Fitting a minibinder to head decoration protein D

How can a small helical protein cover a patch where oily side chains lie among amides and charges? Burying nonpolar surface is generally favorable, but a polar group that loses its water needs a new partner. Here that problem is posed by the bacteriophage lambda head decoration protein D from Clostridium gasigenes.

Target sequence: MIETKQSYMGENKTILQFAGDLFQNTLVKVKKTDVAEAEGKRILKAGTIVNKDGRKANDATAFGVVYRDVDFTLSNGTENIPVTIFGFIKASVLPEVVTAEAKAALNMIKFL

The binder has 63 residues, arranged as two helices joined by a loop.

Starting sequence: SLREFLEALEEMYKNVRKQYGADDDDDDDDDDDDDDDDDADLGRRILRIARRGIERIRRLLQE

Here is the predicted structure of the unmutated complex.
């Protein structure tokens, strides 16, 4: 398992700098066909909220938050990608506003 | 504040226990698990990380 604190956690000059060490990722299988194509590329963006099936789910089925950008353009099909399931996440750097339903489902994550 | 951060982490810890069951009484979990990588193993890893974080913050608040 690869753990880094540099995806969407951001740098933090306050007491919250410890939050970057307090997280856990797990692997979720994501199909290339479930990653939208734009301008000839298929990139699953860091901060995308996904369900256990590896599909985008900013709703009550949310399971984890994509840890870093993953490029599927040259993938042959399905990739195991890291998603954060526990930790502190800076909401302002996410690509979408997290819905109340997704926040309730992601009850092991605190959005700052 | 650091105290507010501690309170959030403690709530998250409680939620992890609820999600993955109450296996936090295991104090010896150093064996290689040959089982499938299941939810109980993931839950124990999260609880260990959270406990270490809580302890570090409590020390900072005490001193």
């Amino acid at each position: 398992m690869i753990e880094t604190k540099q995806s969407y956690m951001g740098e933090n000059k306050t007491i919250l700098q410890f939050a970057g060490d307090l997280f856990q990722n797990t692997l979720v299988k994501v199909k290339k066909t479930d990653v939208a194509e734009a301008e000839g590329k298929r990139i699953l963006k860091a901060g995308t909220i996904v369900n256990k099936d590896g599909r985008k789910a900013n709703d009550a089925t949310a399971f984890g938050v994509v840890y870093r950008d993953v490029d599927f353009t040259l993938s042959n099909g399905t990739e195991n990608i890291p998603v954060t399931i526990f930790g502190f996440i800076k909401a302002s750097v996410l690509p979408e506003v997290v819905t109340a339903e997704a926040k309730a489902a992601l009850n092991m994550i605190k959005f700052l | 504040s650091l105290r507010e951060f501690l309170e959030a982490l403690e709530e998250m810890y409680k939620n992890v226990r609820k999600q993955y069951g109450a296996d936090d009484d295991d104090d010896d979990d150093d064996d290689d698990d040959d089982d499938d990588d299941d939810d109980a193993d993931l839950g124990r890893r999260i609880l260990r990380i959270a406990r270490r974080g809580i302890e570090r913050i409590r020390r900072l608040l005490q001193e």

All structures here are computed, and each change in binding is a model's judgment of the interface, not a measurement. Mutations always belong to the binder. Each mutant is built from and compared with the incumbent, the best design so far.

What happens with N15Y and I49M? On the first helix, Asn15 lies against target Asn107 and hydrogen-bonds to its backbone; on the second, Ile49 touches target Leu22.

Prediction: Computed binding goes down sharply, and the model cannot place the binder reliably. Trading a compact hydrogen-bonding amide for a bulky ring is a plausible cause, though neither mutation is tested alone.

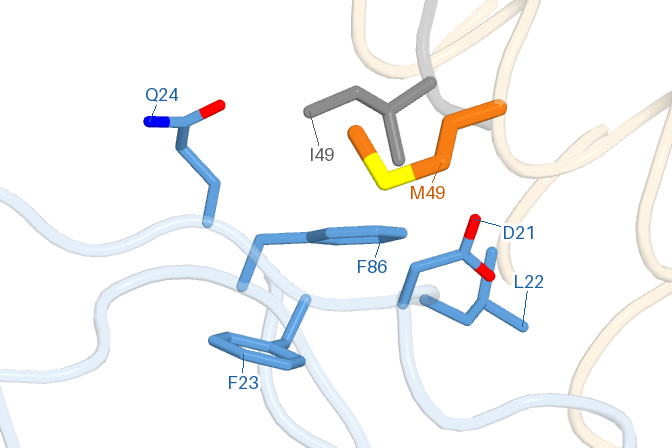
I49M near target Leu22 and Gln24, with the old side chain gray, the new one orange and target residues blue. In every panel, a dashed line is a polar contact in that particular model; the text goes by what most predictions agree on, which may be fewer bonds.

How does the second helix respond to L42M and I46V? Leu42 and Ile46 both rest on target Gln24 and Ile85, and Ile46 also reaches Phe86.

Prediction: The pair is predicted to be severely damaging, leaving no dependable bound structure. Valine is a carbon shorter than isoleucine and may leave a gap over the target's strands, but the flexible methionine could contribute.

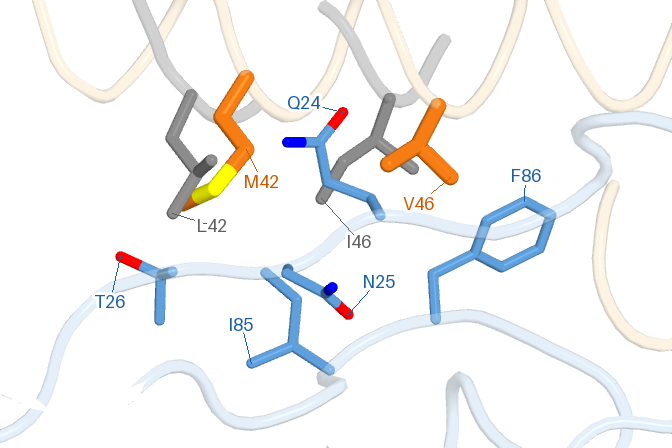
I46V and L42M beside target Gln24, Ile85 and Phe86.

What about D26E with L42I? Asp26 sits in the loop without a lasting target partner, while Leu42 meets target Gln24 and Ile85.

Prediction: Predicted affinity is about the same, and the starting design stays. Glu26 finds no steady partner, and Ile42 keeps Gln24 but loses Ile85, suggesting that this particular contact is dispensable.

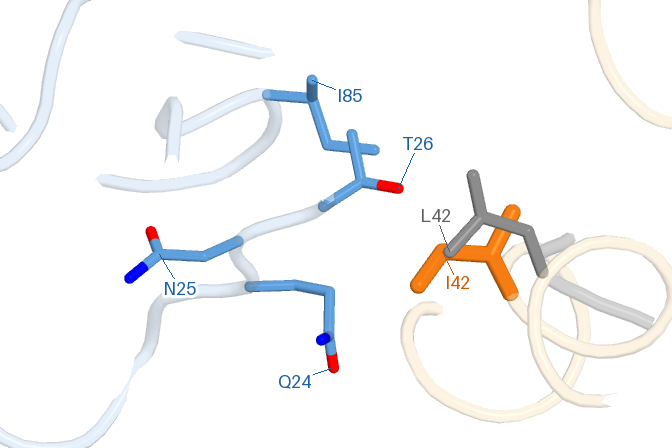
L42I with target Gln24, Thr26 and Ile85.

What follows from Q19N, D33P and D37Q? Gln19, on the first helix, touches target Met108; Asp33 and Asp37, early in the second, make no regular target contact.

Prediction: This mutant is more likely to bind, by the model, and becomes the incumbent with all three mutations. Asn19 keeps Met108 and adds a hydrogen bond to target Asn107, while Pro33 and Gln37 stay off the interface. Binder Phe5 also exchanges target Ala19 for Leu112. The shorter amide may be better placed to meet Asn107, though its share of the gain is not isolated.

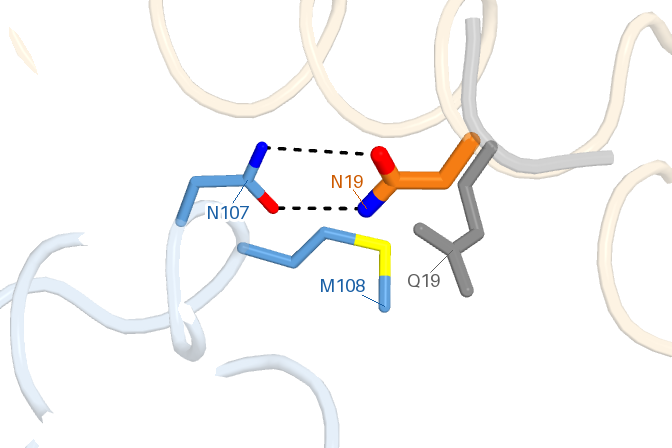
Q19N next to target Asn107 and Met108.

How do F5Y, R45L and I46R fare? Phe5 lies against target Ile15, Phe88 and Leu112, Arg45 grazes target Gln24, and Ile46 covers target Gln24, Ile85 and Phe86.

Prediction: Predicted affinity is far lower, and no trustworthy arrangement emerges. Arginine at 46 would bring a charge onto largely nonpolar surface, and the tyrosine hydroxyl may pay a similar price for leaving water.

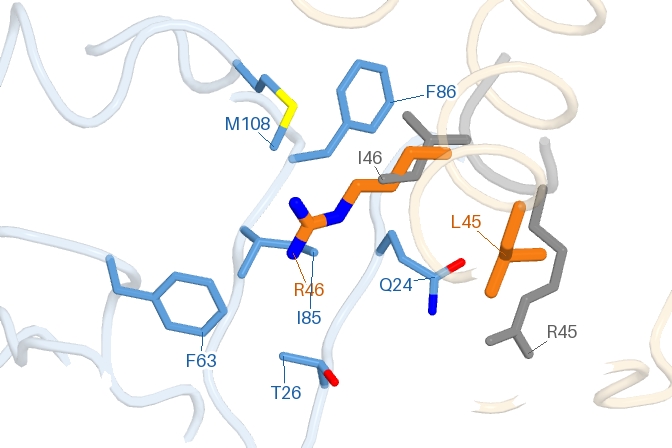
I46R and R45L, with the mutant laid onto the earlier design's pose, near target Gln24, Ile85 and Phe86.

What do I49K and E63Q bring? Ile49 contacts target Leu22, while Glu63, at the binder's tail, has no consistent partner.

Prediction: Computed binding goes up, and both mutations pass into the new incumbent. Lys49 lies against target Asp21 and hydrogen-bonds to Gln24 and the backbone of Phe23; Gln63 remains free. Binder Phe5 shifts from target Leu112 to Leu22, while binder Val16 and Leu60 lose target Phe86 and Phe18, respectively. Lysine probably helps because its long chain delivers an amino group to acceptors that isoleucine cannot use, although E63Q is not tested separately.

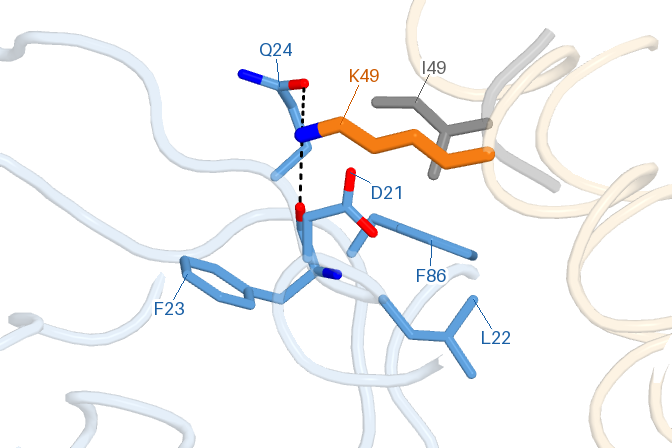
I49K among target Asp21, Leu22, Phe23 and Gln24.

What is the effect of V16A and L42I? Val16 touches target Met108, and Leu42 still meets target Gln24 and Ile85.

Prediction: The pair is predicted to be tolerated, without displacing the incumbent. Ala16 retains Met108, and Ile42 again loses Ile85. Met108 gains binder Ile46 and loses binder Asn19, so the packing may adjust around the smaller alanine.

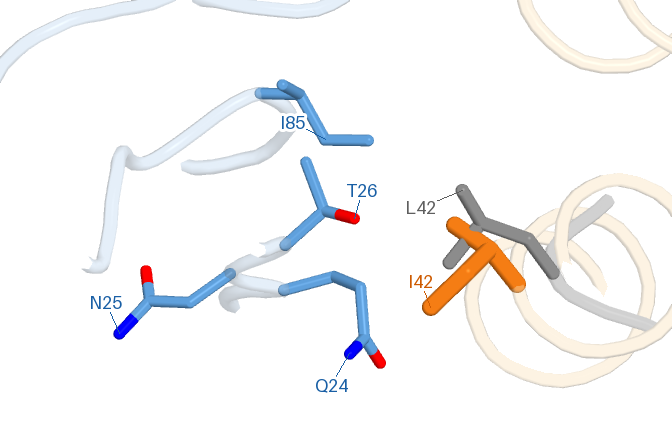
L42I alongside target Gln24 and Ile85.

And V16F with R45N? Val16 sits against target Met108, and Arg45 now rests on target Gln24.

Prediction: By the model, this mutant is much less likely to bind, and its position on the target is uncertain. Since alanine fits at 16, a phenyl ring may simply be too large, though shortening Arg45 could also matter.

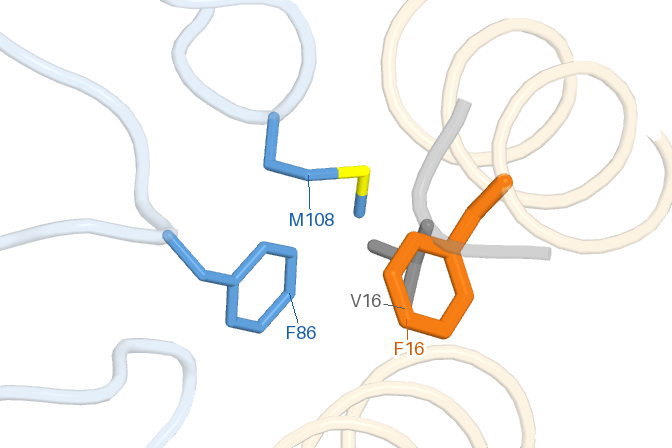
V16F near target Phe86 and Met108.

Where do F5M and V16A lead? Phe5 contacts target Ile15, Leu22 and Phe88, and Val16 contacts target Met108.

Prediction: Computed binding holds roughly level, so the incumbent stays. Met5 touches target Phe18 and Phe88, and Ala16 keeps Met108. A flexible nonpolar chain seems able to replace the ring. Binder Lys49 loses its packing against target Asp21 at no evident cost.

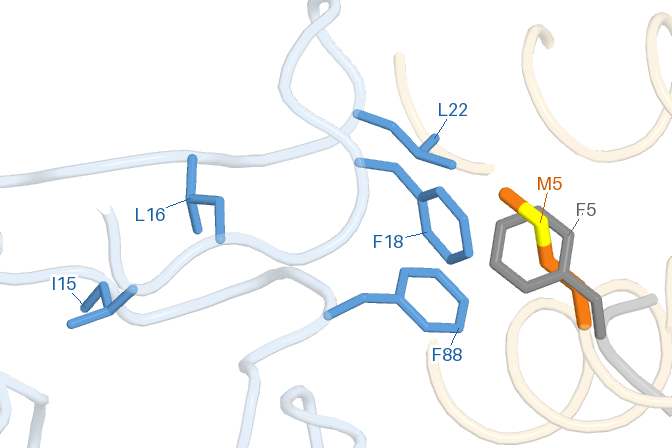
F5M amid target Ile15, Phe18, Leu22 and Phe88.

What comes of R17V and Y20F on the first helix? Arg17 has no stable target contact, and Tyr20 leans on target Met108.

Prediction: Predicted affinity hardly moves, and neither mutation is kept. Val17 stays unengaged while Phe20 holds Met108, suggesting that the ring makes this contact without needing a hydroxyl.

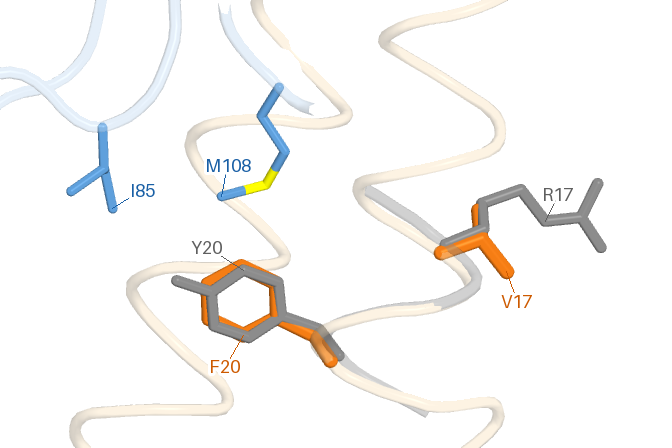
Y20F and R17V with target Ile85 and Met108.

How about E7A, D31E and D34E? Glu7 in the first helix, Asp31 in the loop and Asp34 in the second helix all lack persistent target contacts.

Prediction: The set is predicted to be tolerated, and the incumbent stands. The replacements do not engage the target either, which probably explains the indifference.

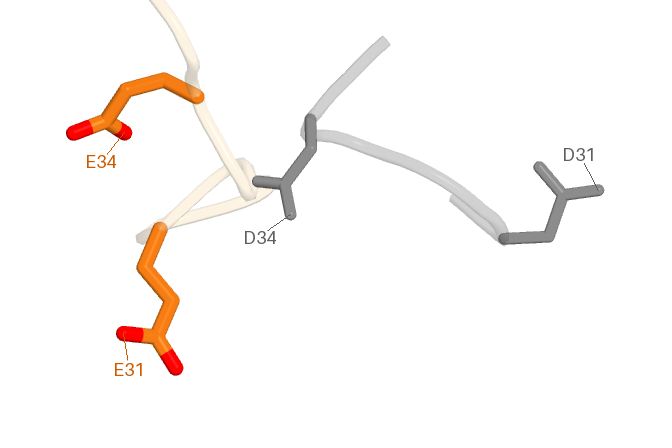
D34E and D31E, with no target residue close enough to be drawn.

What results from F5M, A8D and K18R? Phe5 meets target Ile15, Leu22 and Phe88, Ala8 meets target Phe88 and Lys110, and Lys18 brushes target Asn107.

Prediction: The model finds this mutant about as likely to bind as the incumbent, which remains. Met5 again takes target Phe18 and Phe88, Asp8 keeps both of alanine's partners, and Arg18 has no settled contact. Position 8 may be exposed enough to keep a charge in water.

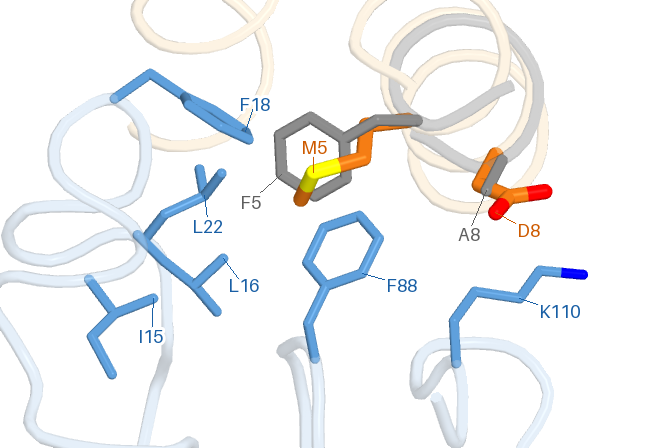
F5M and A8D near target Phe18, Phe88 and Lys110.

How does the interface take A8I, L9W and A50S? Ala8 touches target Phe88 and Lys110, Leu9 lies among target Leu22, Phe86 and Phe88, and Ala50 faces Phe86.

Prediction: Computed binding goes down steeply. Ile8 and Ser50 keep the old partners, while Trp9 holds Leu22 and Phe88 but loses Phe86, and binder Met12 loses target Gly87. The contacts alone hardly explain so large a fall. Extra bulk may wedge the first helix outward, or serine's hydroxyl may sit poorly against Phe86.

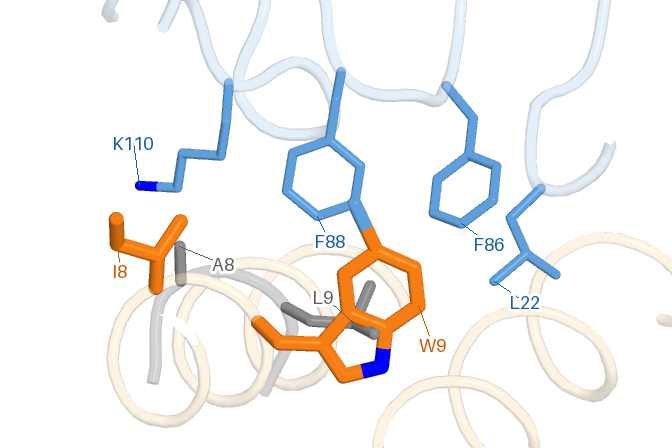
L9W and A8I beside target Leu22, Phe86, Phe88 and Lys110.

What if F5M and A8D come with A22V? Phe5 and Ala8 share target Phe88, along with their other partners above, while Ala22 in the loop has no firm contact.

Prediction: Predicted affinity is essentially unchanged, and nothing carries forward. Met5 meets target Phe18 and Phe88, Asp8 meets target Phe88 and Lys110, and Val22 stays clear. Keeping Phe88 covered may be what lets both replacements fit.

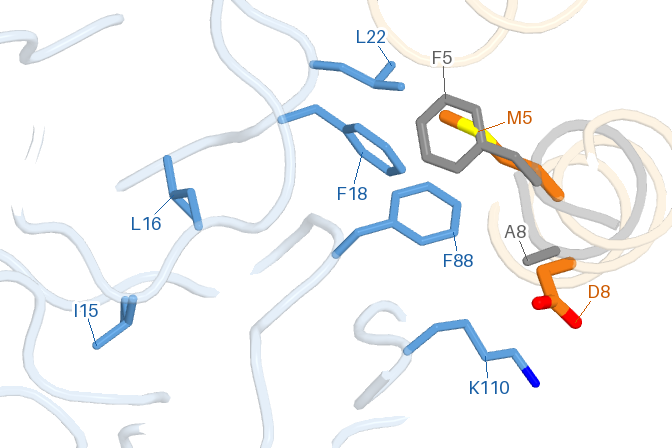
F5M and A8D with target Ile15, Phe18, Phe88 and Lys110.

What happens when V16A and Y20F are combined? Both Val16 and Tyr20 rest on target Met108.

Prediction: Together they are predicted to be tolerated, leaving the incumbent in place. Both replacements retain Met108, which again swaps binder Asn19 for Ile46. The methionine apparently stays adequately sheltered after this trimming.

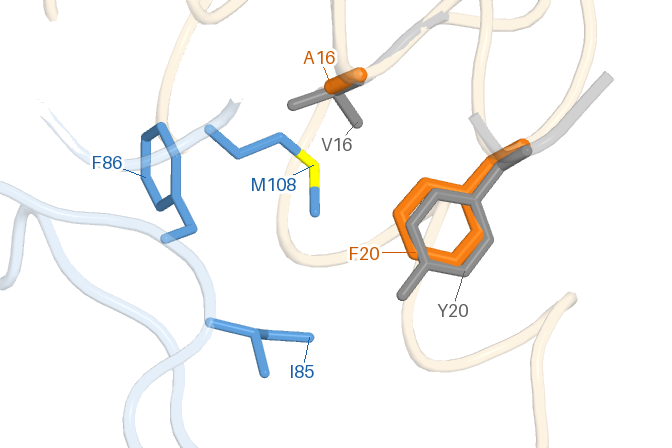
V16A and Y20F around target Ile85, Phe86 and Met108.

How does A8D pair with Y20F? Ala8 adjoins target Phe88 and Lys110, and Tyr20 adjoins target Met108.

Prediction: Computed binding stays about level, and the incumbent is retained. The old contacts persist, and Asp8 now forms a salt bridge with Lys110. The attraction may only repay the cost of drawing both charges partly out of water.

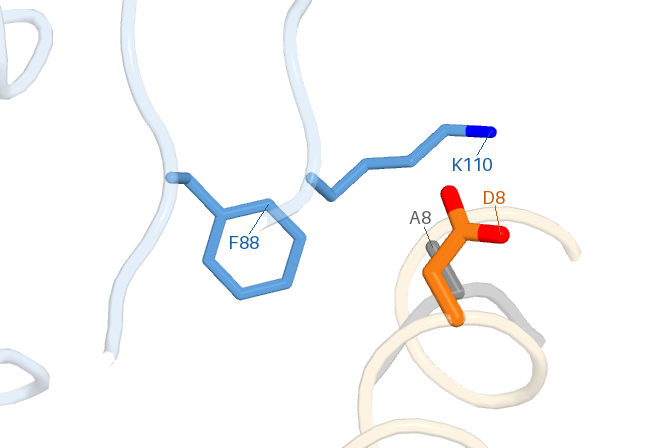
A8D next to target Phe88 and Lys110.

What do F5V and L42R do? Phe5 spans target Ile15, Leu22 and Phe88, while Leu42 spans target Gln24 and Ile85.

Prediction: Predicted affinity is lower. Val5 touches target Phe18 and Phe88, and Arg42 keeps Ile85 and hydrogen-bonds to target Thr26, but neither it nor binder Arg45 rests on Gln24. Valine has the same partners as the tolerated methionine, so it may bury less surface, or the cost may lie with the new charge near Arg45.

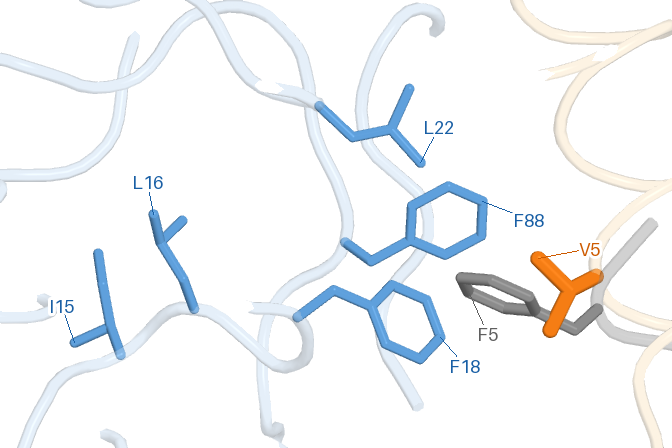
F5V among target Ile15, Phe18, Leu22 and Phe88.

What about R45T, K49T and R56W along the second helix? Arg45 lies on target Gln24, Lys49 engages target Asp21, Phe23 and Gln24, and Arg56 touches target Phe18.

Prediction: The combination is predicted to be damaging. Thr45 only skims Gln24, Thr49 touches target Leu22 without lysine's hydrogen bonds, and Trp56 keeps Phe18. Threonine is probably too short to reach those acceptors, although the three effects cannot be separated.

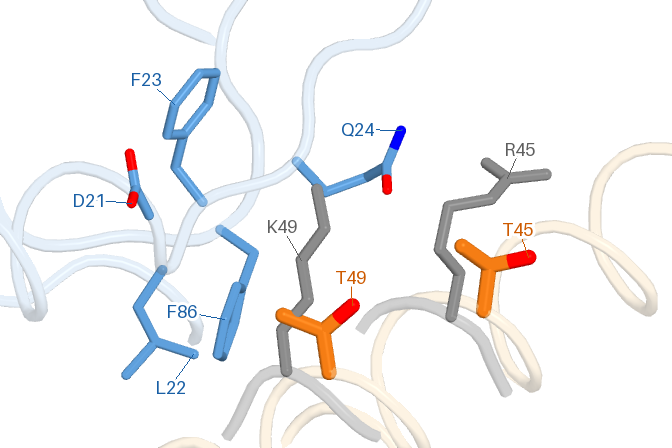
K49T and R45T near target Asp21, Leu22, Phe23 and Gln24.

The best design overall carries Q19N, D33P, D37Q, I49K and E63Q. Its predicted affinity is far higher than that of the start, and its interface is modelled with confidence.

Final sequence: SLREFLEALEEMYKNVRKNYGADDDDDDDDDDPDDDQDDADLGRRILRKARRGIERIRRLLQQ

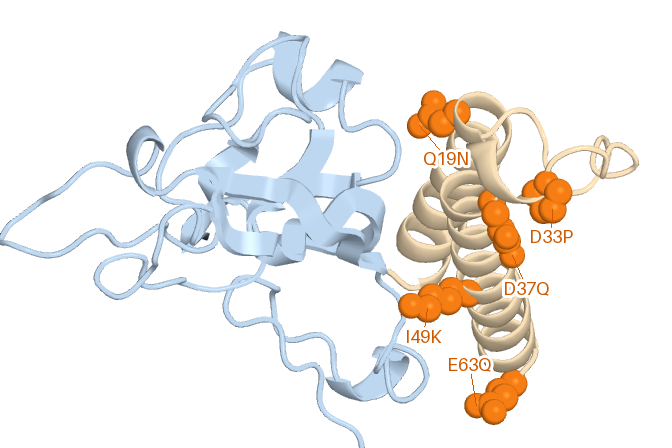
The whole final complex, with the target pale blue, the binder pale orange and side chains that differ from the start as orange spheres.

The predictions favor a closely fitted nonpolar center. Binder Leu9, Met12, Ile46 and Ala50 gather around target Phe86, while Phe5, Leu9 and Met12 cover target Phe88. Binder position 5 accepts phenylalanine or methionine, 8 alanine or aspartate, and 42 leucine or isoleucine. Beside target Met108, the model accepts valine or alanine at 16 and tyrosine or phenylalanine at 20.

At the margins, the predictions favor polar side chains of suitable reach: asparagines at binder positions 15 and 19 for target Asn107, and lysine at 49 for target Gln24 and the Phe23 backbone, with binder Arg45 alongside. A salt bridge to target Lys110 offers no clear computed gain.

The warnings all come from combined mutations and so are inferences. The predictions disfavor large rings at binder positions 9, 15 and 16, a smaller or charged residue at 46, valine at 5 together with arginine at 42, and short replacements for Arg45 and Lys49.